The target is MobC, a putative plasmid mobilization protein from Nostocales, shown here as what may be a single domain: MNKRSSQSLVRTRRLQALFSPIEYEMIRSKAEDASMSLAELTRRCLLLRPIPPPPPRLGRITLATYLELSRIGNNINQLAKATNTAIKMQLPPPADPKLLNELLELLRHCQREIANTFIEEADEETDDWQPD

The starting design is a minibinder of 85 residues: DIGLADVLDVLAKLVKKNLGSGEYEILEKIKFLKDKYLEAVYKFDISADDDDDDDDDDDYFIALLKIPREINSVVKTVVKKILNR

Structure prediction before any mutation:
């Protein structure tokens, strides 16, 4: 019946566990990555499961870049479409088709390099979704 | 990894050829983005994983997240100008 806020803040019980030196270093590194004390990490892992790890920096950069390259490609493709239409109609193209193709090829190359990096990092042995 | 610098180079060529070398503002923005991108990539690479390197607010990390979006903004402007010429 006693539900005061001070009860939620009062910690009177100790949880102890022994860790190997390797396990301890992994836990300490995890706490440093999350910018919290060992006690705070322990409480979050055990009480607020799951604790979301910070996303890897490279993964965040590569995902953001991949998505924006698709948007850039869409914008360039608008110009490429207009250029191709003008060429078919024997009209002056609004832009140099060689440069447009070079730009689109570069964008696709960047996306392939990002996708290849993702595939090499992801060891996919299990489906992420259920087959129909 | 380094492909965005090449994209910016070809974008600058496109601007010069189809809009003219007098588009100083666009060309300066492209150069600024290229220089900023190469600096951020360099700094990101030399900050190779250290146990203390967990601050997501570093300027070079933020730049790498945002530069592709800024490139797209320039691309939108270039496409609009070429189509409206």
């Amino acid at each position: 019946m006693n539900k005061r806020s001070s009860q939620s803040l009062v910690r009177t019980r100790r949880l102890q566990a022994l860790f190997s030196p390797i396990e301890y270093e992994m836990i300490r590194s995890k706490a440093e990555d999350a910018s919290m004390s060992l006690a705070e990490l322990t409480r979050r892992c055990l009480l607020l499961r799951p604790i979301p790890p910070p996303p890897p920096r490279l993964g965040r950069i590569t995902l953001a870049t991949y998505l924006e390259l698709s948007r850039i490609g869409n914008n360039i493709n608008q110009l490429a479409k207009a250029t191709n239409t003008a060429i078919k109609m024997q009209l002056p193209p609004p832009a140099d088709p060689k440069l447009l193709n070079e730009l689109l090829e570069l964008l696709r190359h960047c996306q392939r390099e990002i996708a290849n990096t993702f595939i090499e990092e992801a060891d996919e042995e299990t489906d992420d979704w259920q087959p129909d | 990894d380094i492909g965005l610098a090449d994209v910016l180079d070809v974008l600058a060529k496109l601007v010069k050829k189809n809009l003219g070398s007098g588009e100083y503002e666009i060309l300066e923005k492209i150069k600024f983005l290229k220089d900023k991108y190469l600096e951020a990539v360099y700094k990101f690479d030399i900050s190779a994983d250290d146990d203390d390197d967990d601050d997501d607010d570093d300027d070079y990390f933020i730049a790498l997240l945002k530069i592709p979006r800024e490139i797209n903004s320039v691309v939108k402007t270039v496409v609009k100008k070429i189509l409206n010429r």

The site is largely helical and has two main stretches. The binder's first helix lies along the target's L99, L100, L103, L106 and L107, with the acidic D96 and E102 alongside. Its third helix follows the target from R57 and I61, past E68 and I72, to L79 and the loop residue P94. Every structure and outcome here is a computer prediction, with no binding measured in the lab.

Step 1 changes the binder's I to Y at position 71 and I to L at position 82. Predicted stability stays about the same, so neither substitution is kept. Both sit in the third helix and retain their partners: position 71 rests against the target's I72, and position 82 against its L79 and P94. Elsewhere, a salt bridge from the binder's D53 to the target's R57 disappears. These hydrophobic contacts seem to allow some variety in shape.

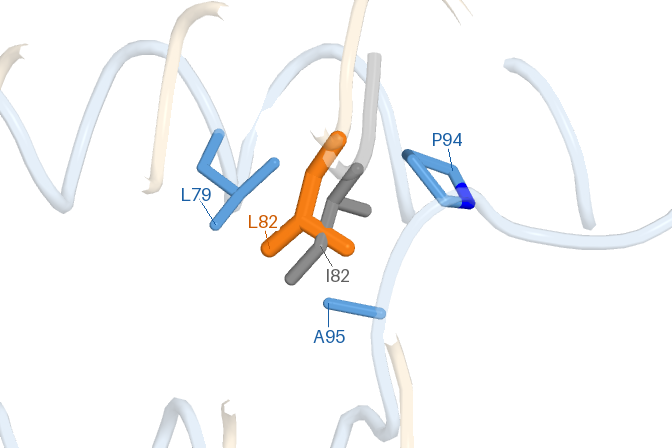
The binder's I to L at position 82 beside the target's L79, P94 and A95, with the old side chain in gray, the new one in orange and target residues in blue. Here and below, any dashes link polar atoms that lie close in one sampled model; only those that persist from model to model count as bonds in the text.

Step 2 makes D to L at position 58 and F to Y at position 61, near the start of the third helix. The pair is predicted to stabilize the complex and becomes the running best. The binder's D58 had a salt bridge to the target's R57, while the leucine has no steady partner. Position 61 leaves the target's R57 and R60, keeps I61 and picks up L58.

The effects spread: the binder's F44 and D53 also let go of R57, its I2 reaches the target's E113, and its L64 backbone hydrogen bonds to the target's T65. The gain may come from this resettling, though it cannot be assigned to either substitution.

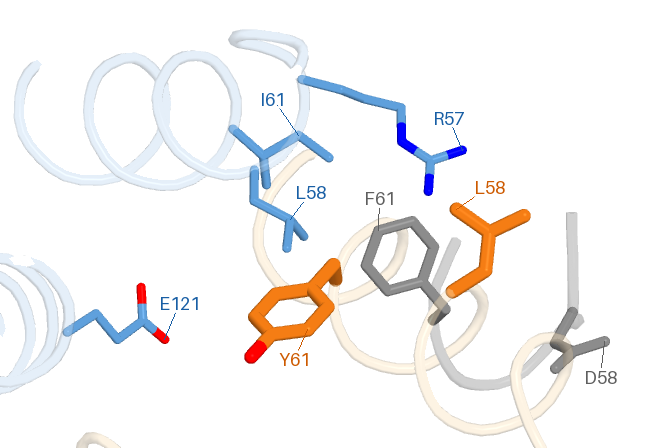
F to Y at position 61 and D to L at position 58 near the target's R57, L58, I61 and E121, with the old binder laid onto the new pose.

Step 3 tries D to E at position 6 and L to I at position 58. The model sees no real difference in stability, and the running best stands. In the first helix, glutamate touches the target's L106 just as aspartate did, and isoleucine at 58 finds no lasting contact either. Both swaps preserve the chemistry of the side chain.

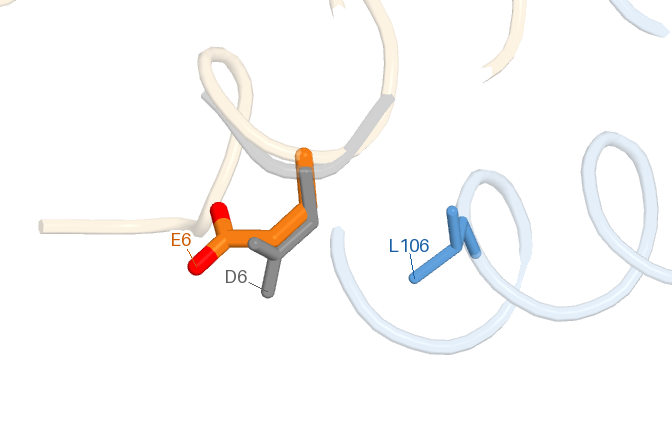
D to E at position 6, next to the target's L106.

Step 4 brings L to F at position 64 and I to F at position 82. Together they are predicted to destabilize the complex, and both are dropped. Position 64 keeps its backbone hydrogen bond, and the ring at 82 adds the target's A95 to L79 and P94. The binder's Y60 gains contacts too. However, its N18 loses a hydrogen bond to the backbone of the target's P94, and its V79 and Y61 come away from the target's L79 and L58, respectively. One or both rings may be pushing neighbors out of place.

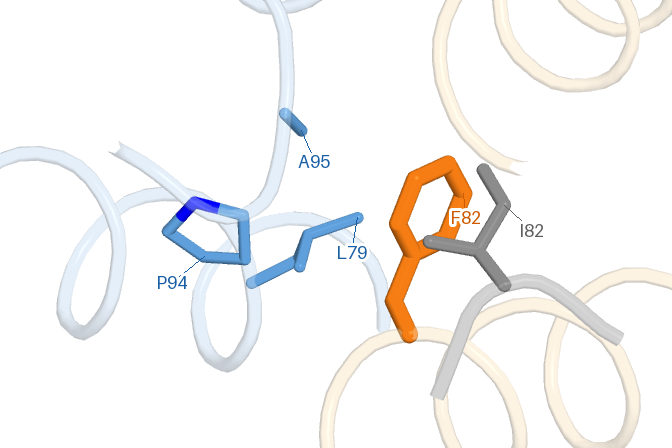
I to F at position 82, with the target's L79, P94 and A95.

Step 5 substitutes G to W at position 3 and V to I at position 10. Computed stability falls, so the running best is unchanged. Isoleucine keeps valine's contacts with the target's E102, L103 and L106. Tryptophan, in the binder's opening loop, only grazes the target's C110, as glycine did, while the neighboring I2 loses the target's C110 and I114. Replacing a flexible glycine with so much bulk may unsettle the loop, although this pair does not isolate the cause.

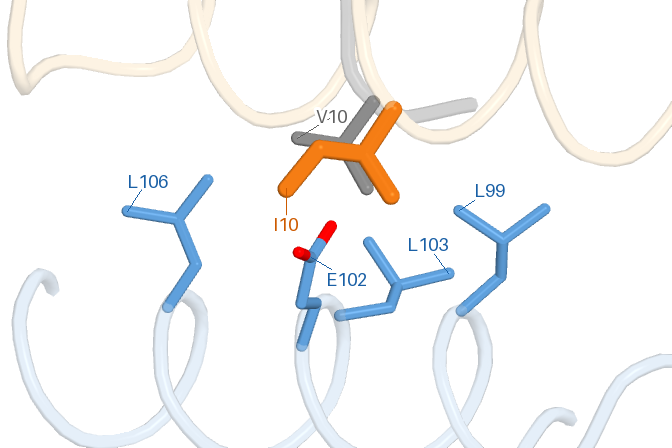
V to I at position 10 among the target's L99, E102, L103 and L106, with the old binder laid onto the new pose.

Step 6 pairs K to M at position 13 with P to K at position 68. This is predicted to destabilize the complex severely, and the variant is discarded. Previously the binder's K13 lay against the target's L99, and its P68 against the target's E68. Now the model cannot place the binder reliably, leaving no new contacts to interpret. Lysine might seem a natural partner for glutamate, but a long side chain may not fit where compact proline sat. The methionine could also be responsible.

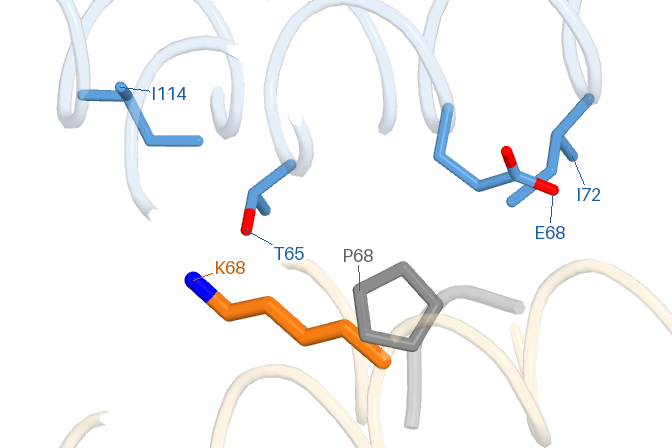
P to K at position 68 near the target's T65, E68, I72 and I114, with the variant laid onto the earlier design's pose.

Step 7 makes V to Y at position 10 and L to I at position 65. Predicted stability hardly moves, and neither is carried forward. Tyrosine trades the target's L103 for L99, keeps L106 and adds a hydrogen bond to E102. Isoleucine settles against the target's I61, which leucine only brushed, while the binder's I2 loses the target's C110. Position 10 apparently has room for a ring, but the new hydrogen bond brings no net benefit in this pairing.

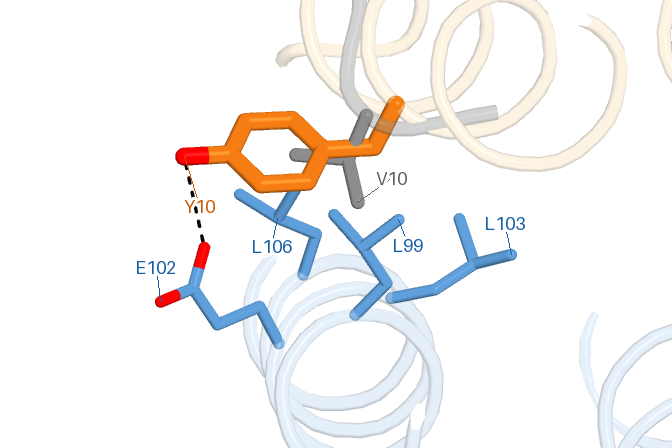
V to Y at position 10, with the target's L99, E102, L103 and L106.

Step 8 changes K to R at position 13 and R to Q at position 85. The model predicts a more stable complex, making this the running best. Arginine preserves lysine's contact with the target's L99 and adds a salt bridge to E102. That chemistry suits a spot where a leucine sits beside an acid, since arginine has a hydrocarbon stem and a broad charged tip. At the binder's C terminus, glutamine gives up a hydrogen bond to the backbone of the target's P94. The salt bridge is a plausible source of the gain, but both substitutions arrive together.

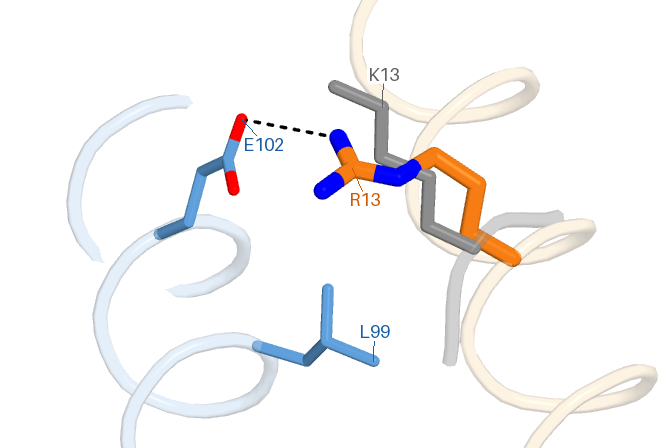
K to R at position 13, beside the target's L99 and E102.

Step 9 tries I to L at position 62 and V to I at position 79, both in the third helix. The complex is predicted to be about as stable as before, so the pair is set aside. Neither residue at 62 makes steady contact with the target. The slightly larger isoleucine at 79 keeps the target's L79 and also reaches N75, with no evident reward.

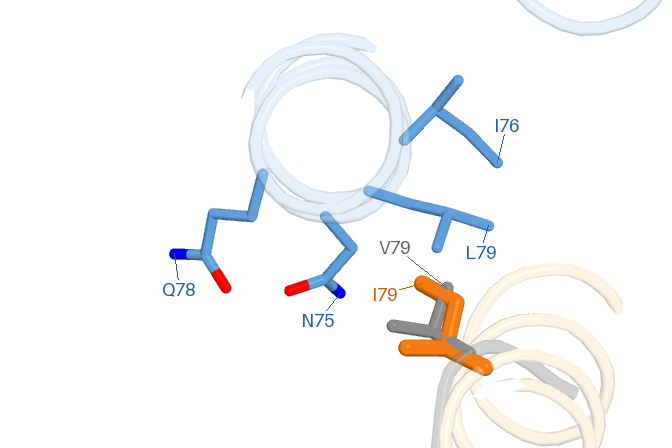
V to I at position 79, near the target's N75, I76, Q78 and L79.

Step 10 repeats V to I at position 79, now with L to I at position 64. Again computed stability is level, and the running best holds. Position 79 makes the same added contact with the target's N75. The hydrogen bond from 64 to the target's T65 survives, as a backbone interaction can when the side chain changes. Nearby, the binder's L65 and P68 pick up the target's A64 and L69, respectively. More contact does not automatically improve the prediction.

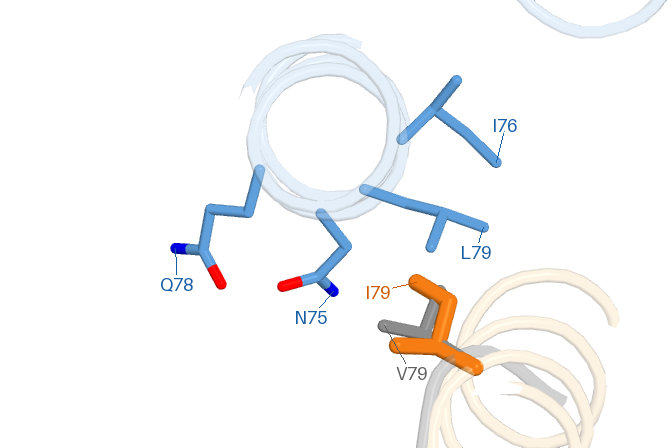
V to I at position 79 in this second pairing, with the target's N75, I76, Q78 and L79.

Step 11 combines I to L at position 62 with P to S at position 68. These substitutions are predicted to stabilize the complex, and both enter the running best. The binder's L62 now meets the target's I61, and serine keeps proline's contact with the target's E68. The binder's L65 settles onto the target's I61 and A64, and its L4 reaches the target's C110, though the backbone hydrogen bond from position 64 is lost.

Proline strains a helix, so a small replacement may let this one seat better. The same leucine brought no gain in step 9, which points toward serine or the combination without proving either.

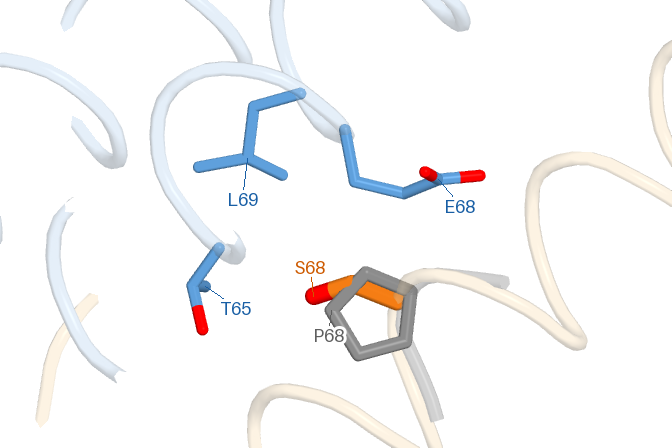
P to S at position 68, with the target's T65, E68 and L69.

Step 12 makes I to V at position 2 and L to Y at position 62. The outcome is a tie in predicted stability, and neither is adopted. The shorter valine holds the target's C110 and I114 but misses E113, and the binder's L4 loses C110. Tyrosine stays on the target's I61 and adds a hydrogen bond to R57. These gains and losses may cancel, or may each matter little.

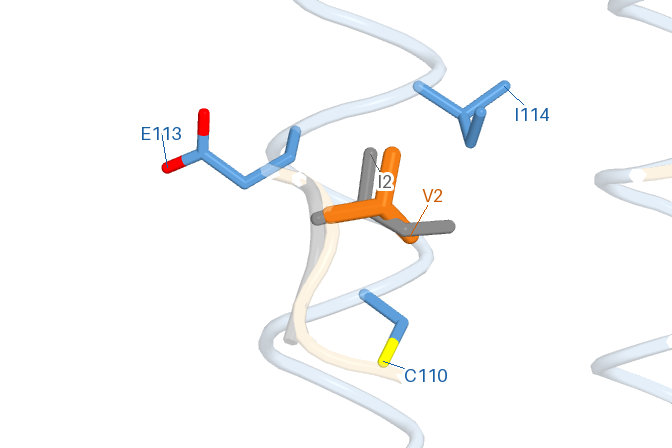
I to V at position 2, beside the target's C110, E113 and I114.

Step 13 introduces L to V at position 11 and L to Y at position 64. A large predicted destabilization follows, and the pair is dropped. Valine still touches the target's L103. Tyrosine presses against the target's T65 and I114, which leucine only skimmed. Meanwhile the binder's I2 loses that same I114, its L4 loses the target's C110, and its L62 loses the target's I61.

A ring at 64 may wedge the partners apart. That would fit the setback with phenylalanine and the tolerance of isoleucine, although each came with a second substitution.

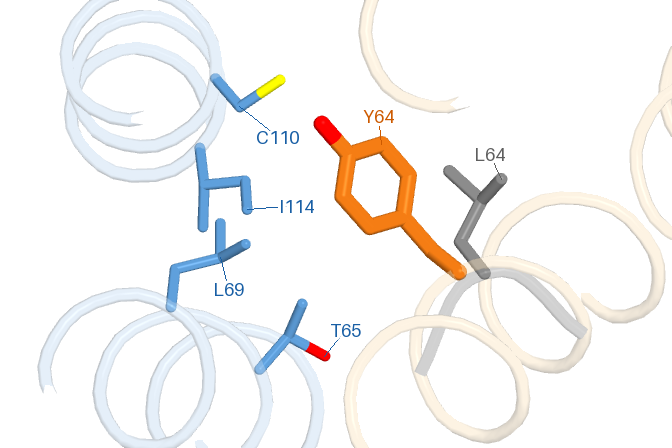
L to Y at position 64 among the target's T65, L69, C110 and I114, with the old binder laid onto the new pose.

Step 14 restores two starting residues, with R to K at position 13 and L to D at position 58. Stability is predicted to remain much the same, and the running best is retained. Lysine keeps the target's L99 but loses the salt bridge to E102. Aspartate gives up the contact that leucine has by now made with the target's I61, and regains its bridge to R57. Either one bridge compensates for the other, or these positions matter less than steps 2 and 8 might suggest.

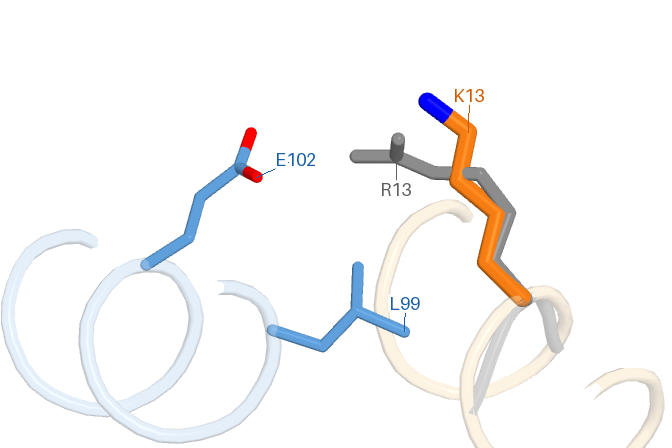
R to K at position 13, next to the target's L99 and E102.

Step 15 tries L to M at position 14 and R to I at position 69. The prediction shows neither stabilization nor destabilization, so both are left behind. Flexible methionine shifts from the target's L99 and L100 to its L79 and L103, staying among leucines, and the binder's R13 loses L99. Isoleucine touches the target's E68 as arginine did, suggesting that this contact does not need a positive charge.

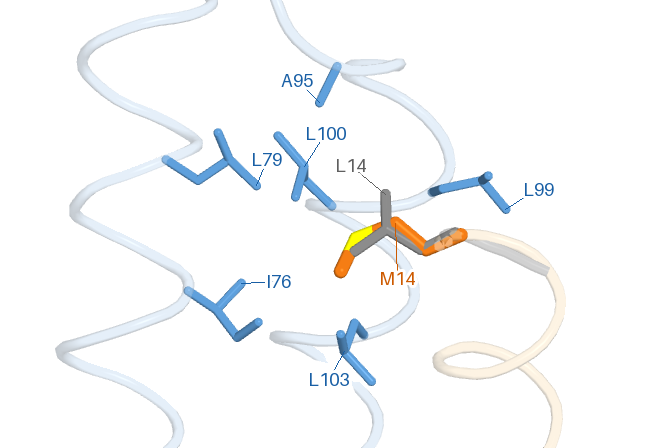
L to M at position 14, among the target's I76, L79, A95, L99, L100 and L103.

Step 16 changes V to T at position 10 and R to Y at position 13. Modelled stability is essentially unchanged, and neither is kept. Threonine, close to valine in shape, holds the target's L103 and L106 but loses E102. Tyrosine stays on the target's L99 without the salt bridge, and the binder's K17 loses its packing against the target's D96 and L99. The contacts do not explain why these losses cost so little, but the bridge to E102 again looks dispensable.

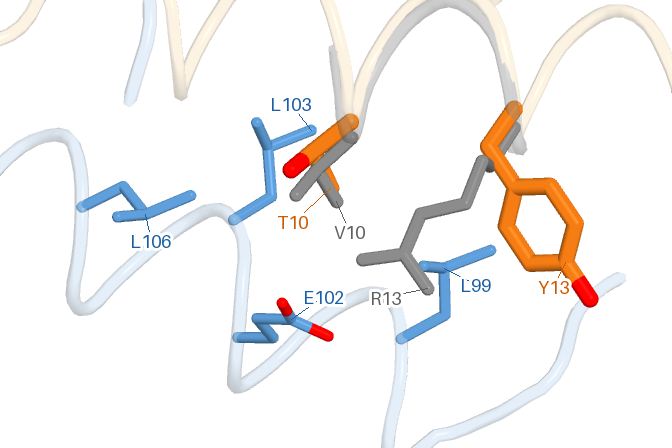
V to T at position 10 and R to Y at position 13, with the target's L99, E102, L103 and L106.

The overall best is the design from step 11, which carries R13, L58, Y61, L62, S68 and Q85. It is predicted to form a far more stable complex than the starting design, and the model is confident in its interface. Its sequence is: DIGLADVLDVLARLVKKNLGSGEYEILEKIKFLKDKYLEAVYKFDISADDDDDDDDDLDYYLALLKISREINSVVKTVVKKILNQ

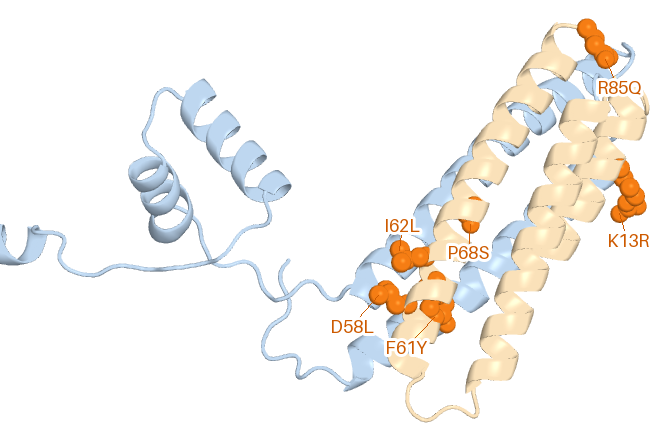
The whole final complex, with the target in pale blue, the binder in pale orange and the side chains that differ from the start as orange spheres.

For this target, the predictions favor two helices with well-fitted, mostly aliphatic side chains. In the first, the binder's V7, V10, L11 and L14 cover the target's leucines from L99 to L107, while I2 and L4 meet the patch around the target's C110. Position 10 also tolerates tyrosine or threonine. Basic residues at 13 and 17 complement the target's E102 and D96, though the charge at 13 appears optional, and the binder's N18 hydrogen bonds to the backbone of the target's P94.

In the third helix, the favored arrangement has tyrosine at 61 against the target's L58, T62 and T117, leucines at 58, 62 and 65 around the target's I61, and a small serine at 68. The binder's N72 hydrogen bonds to the target's E68 and N75. Hydrophobic residues at 71, 75, 79, 82 and 83 continue along the target's I72, I76, L79 and P94.

The predictions argue against aromatic rings at 64 and, with less evidence, against tryptophan at 3, phenylalanine at 82, and methionine at 13 combined with lysine at 68. All of these warnings come from paired substitutions. Added bulk looks least promising when its new contacts come at the expense of those its neighbors already make.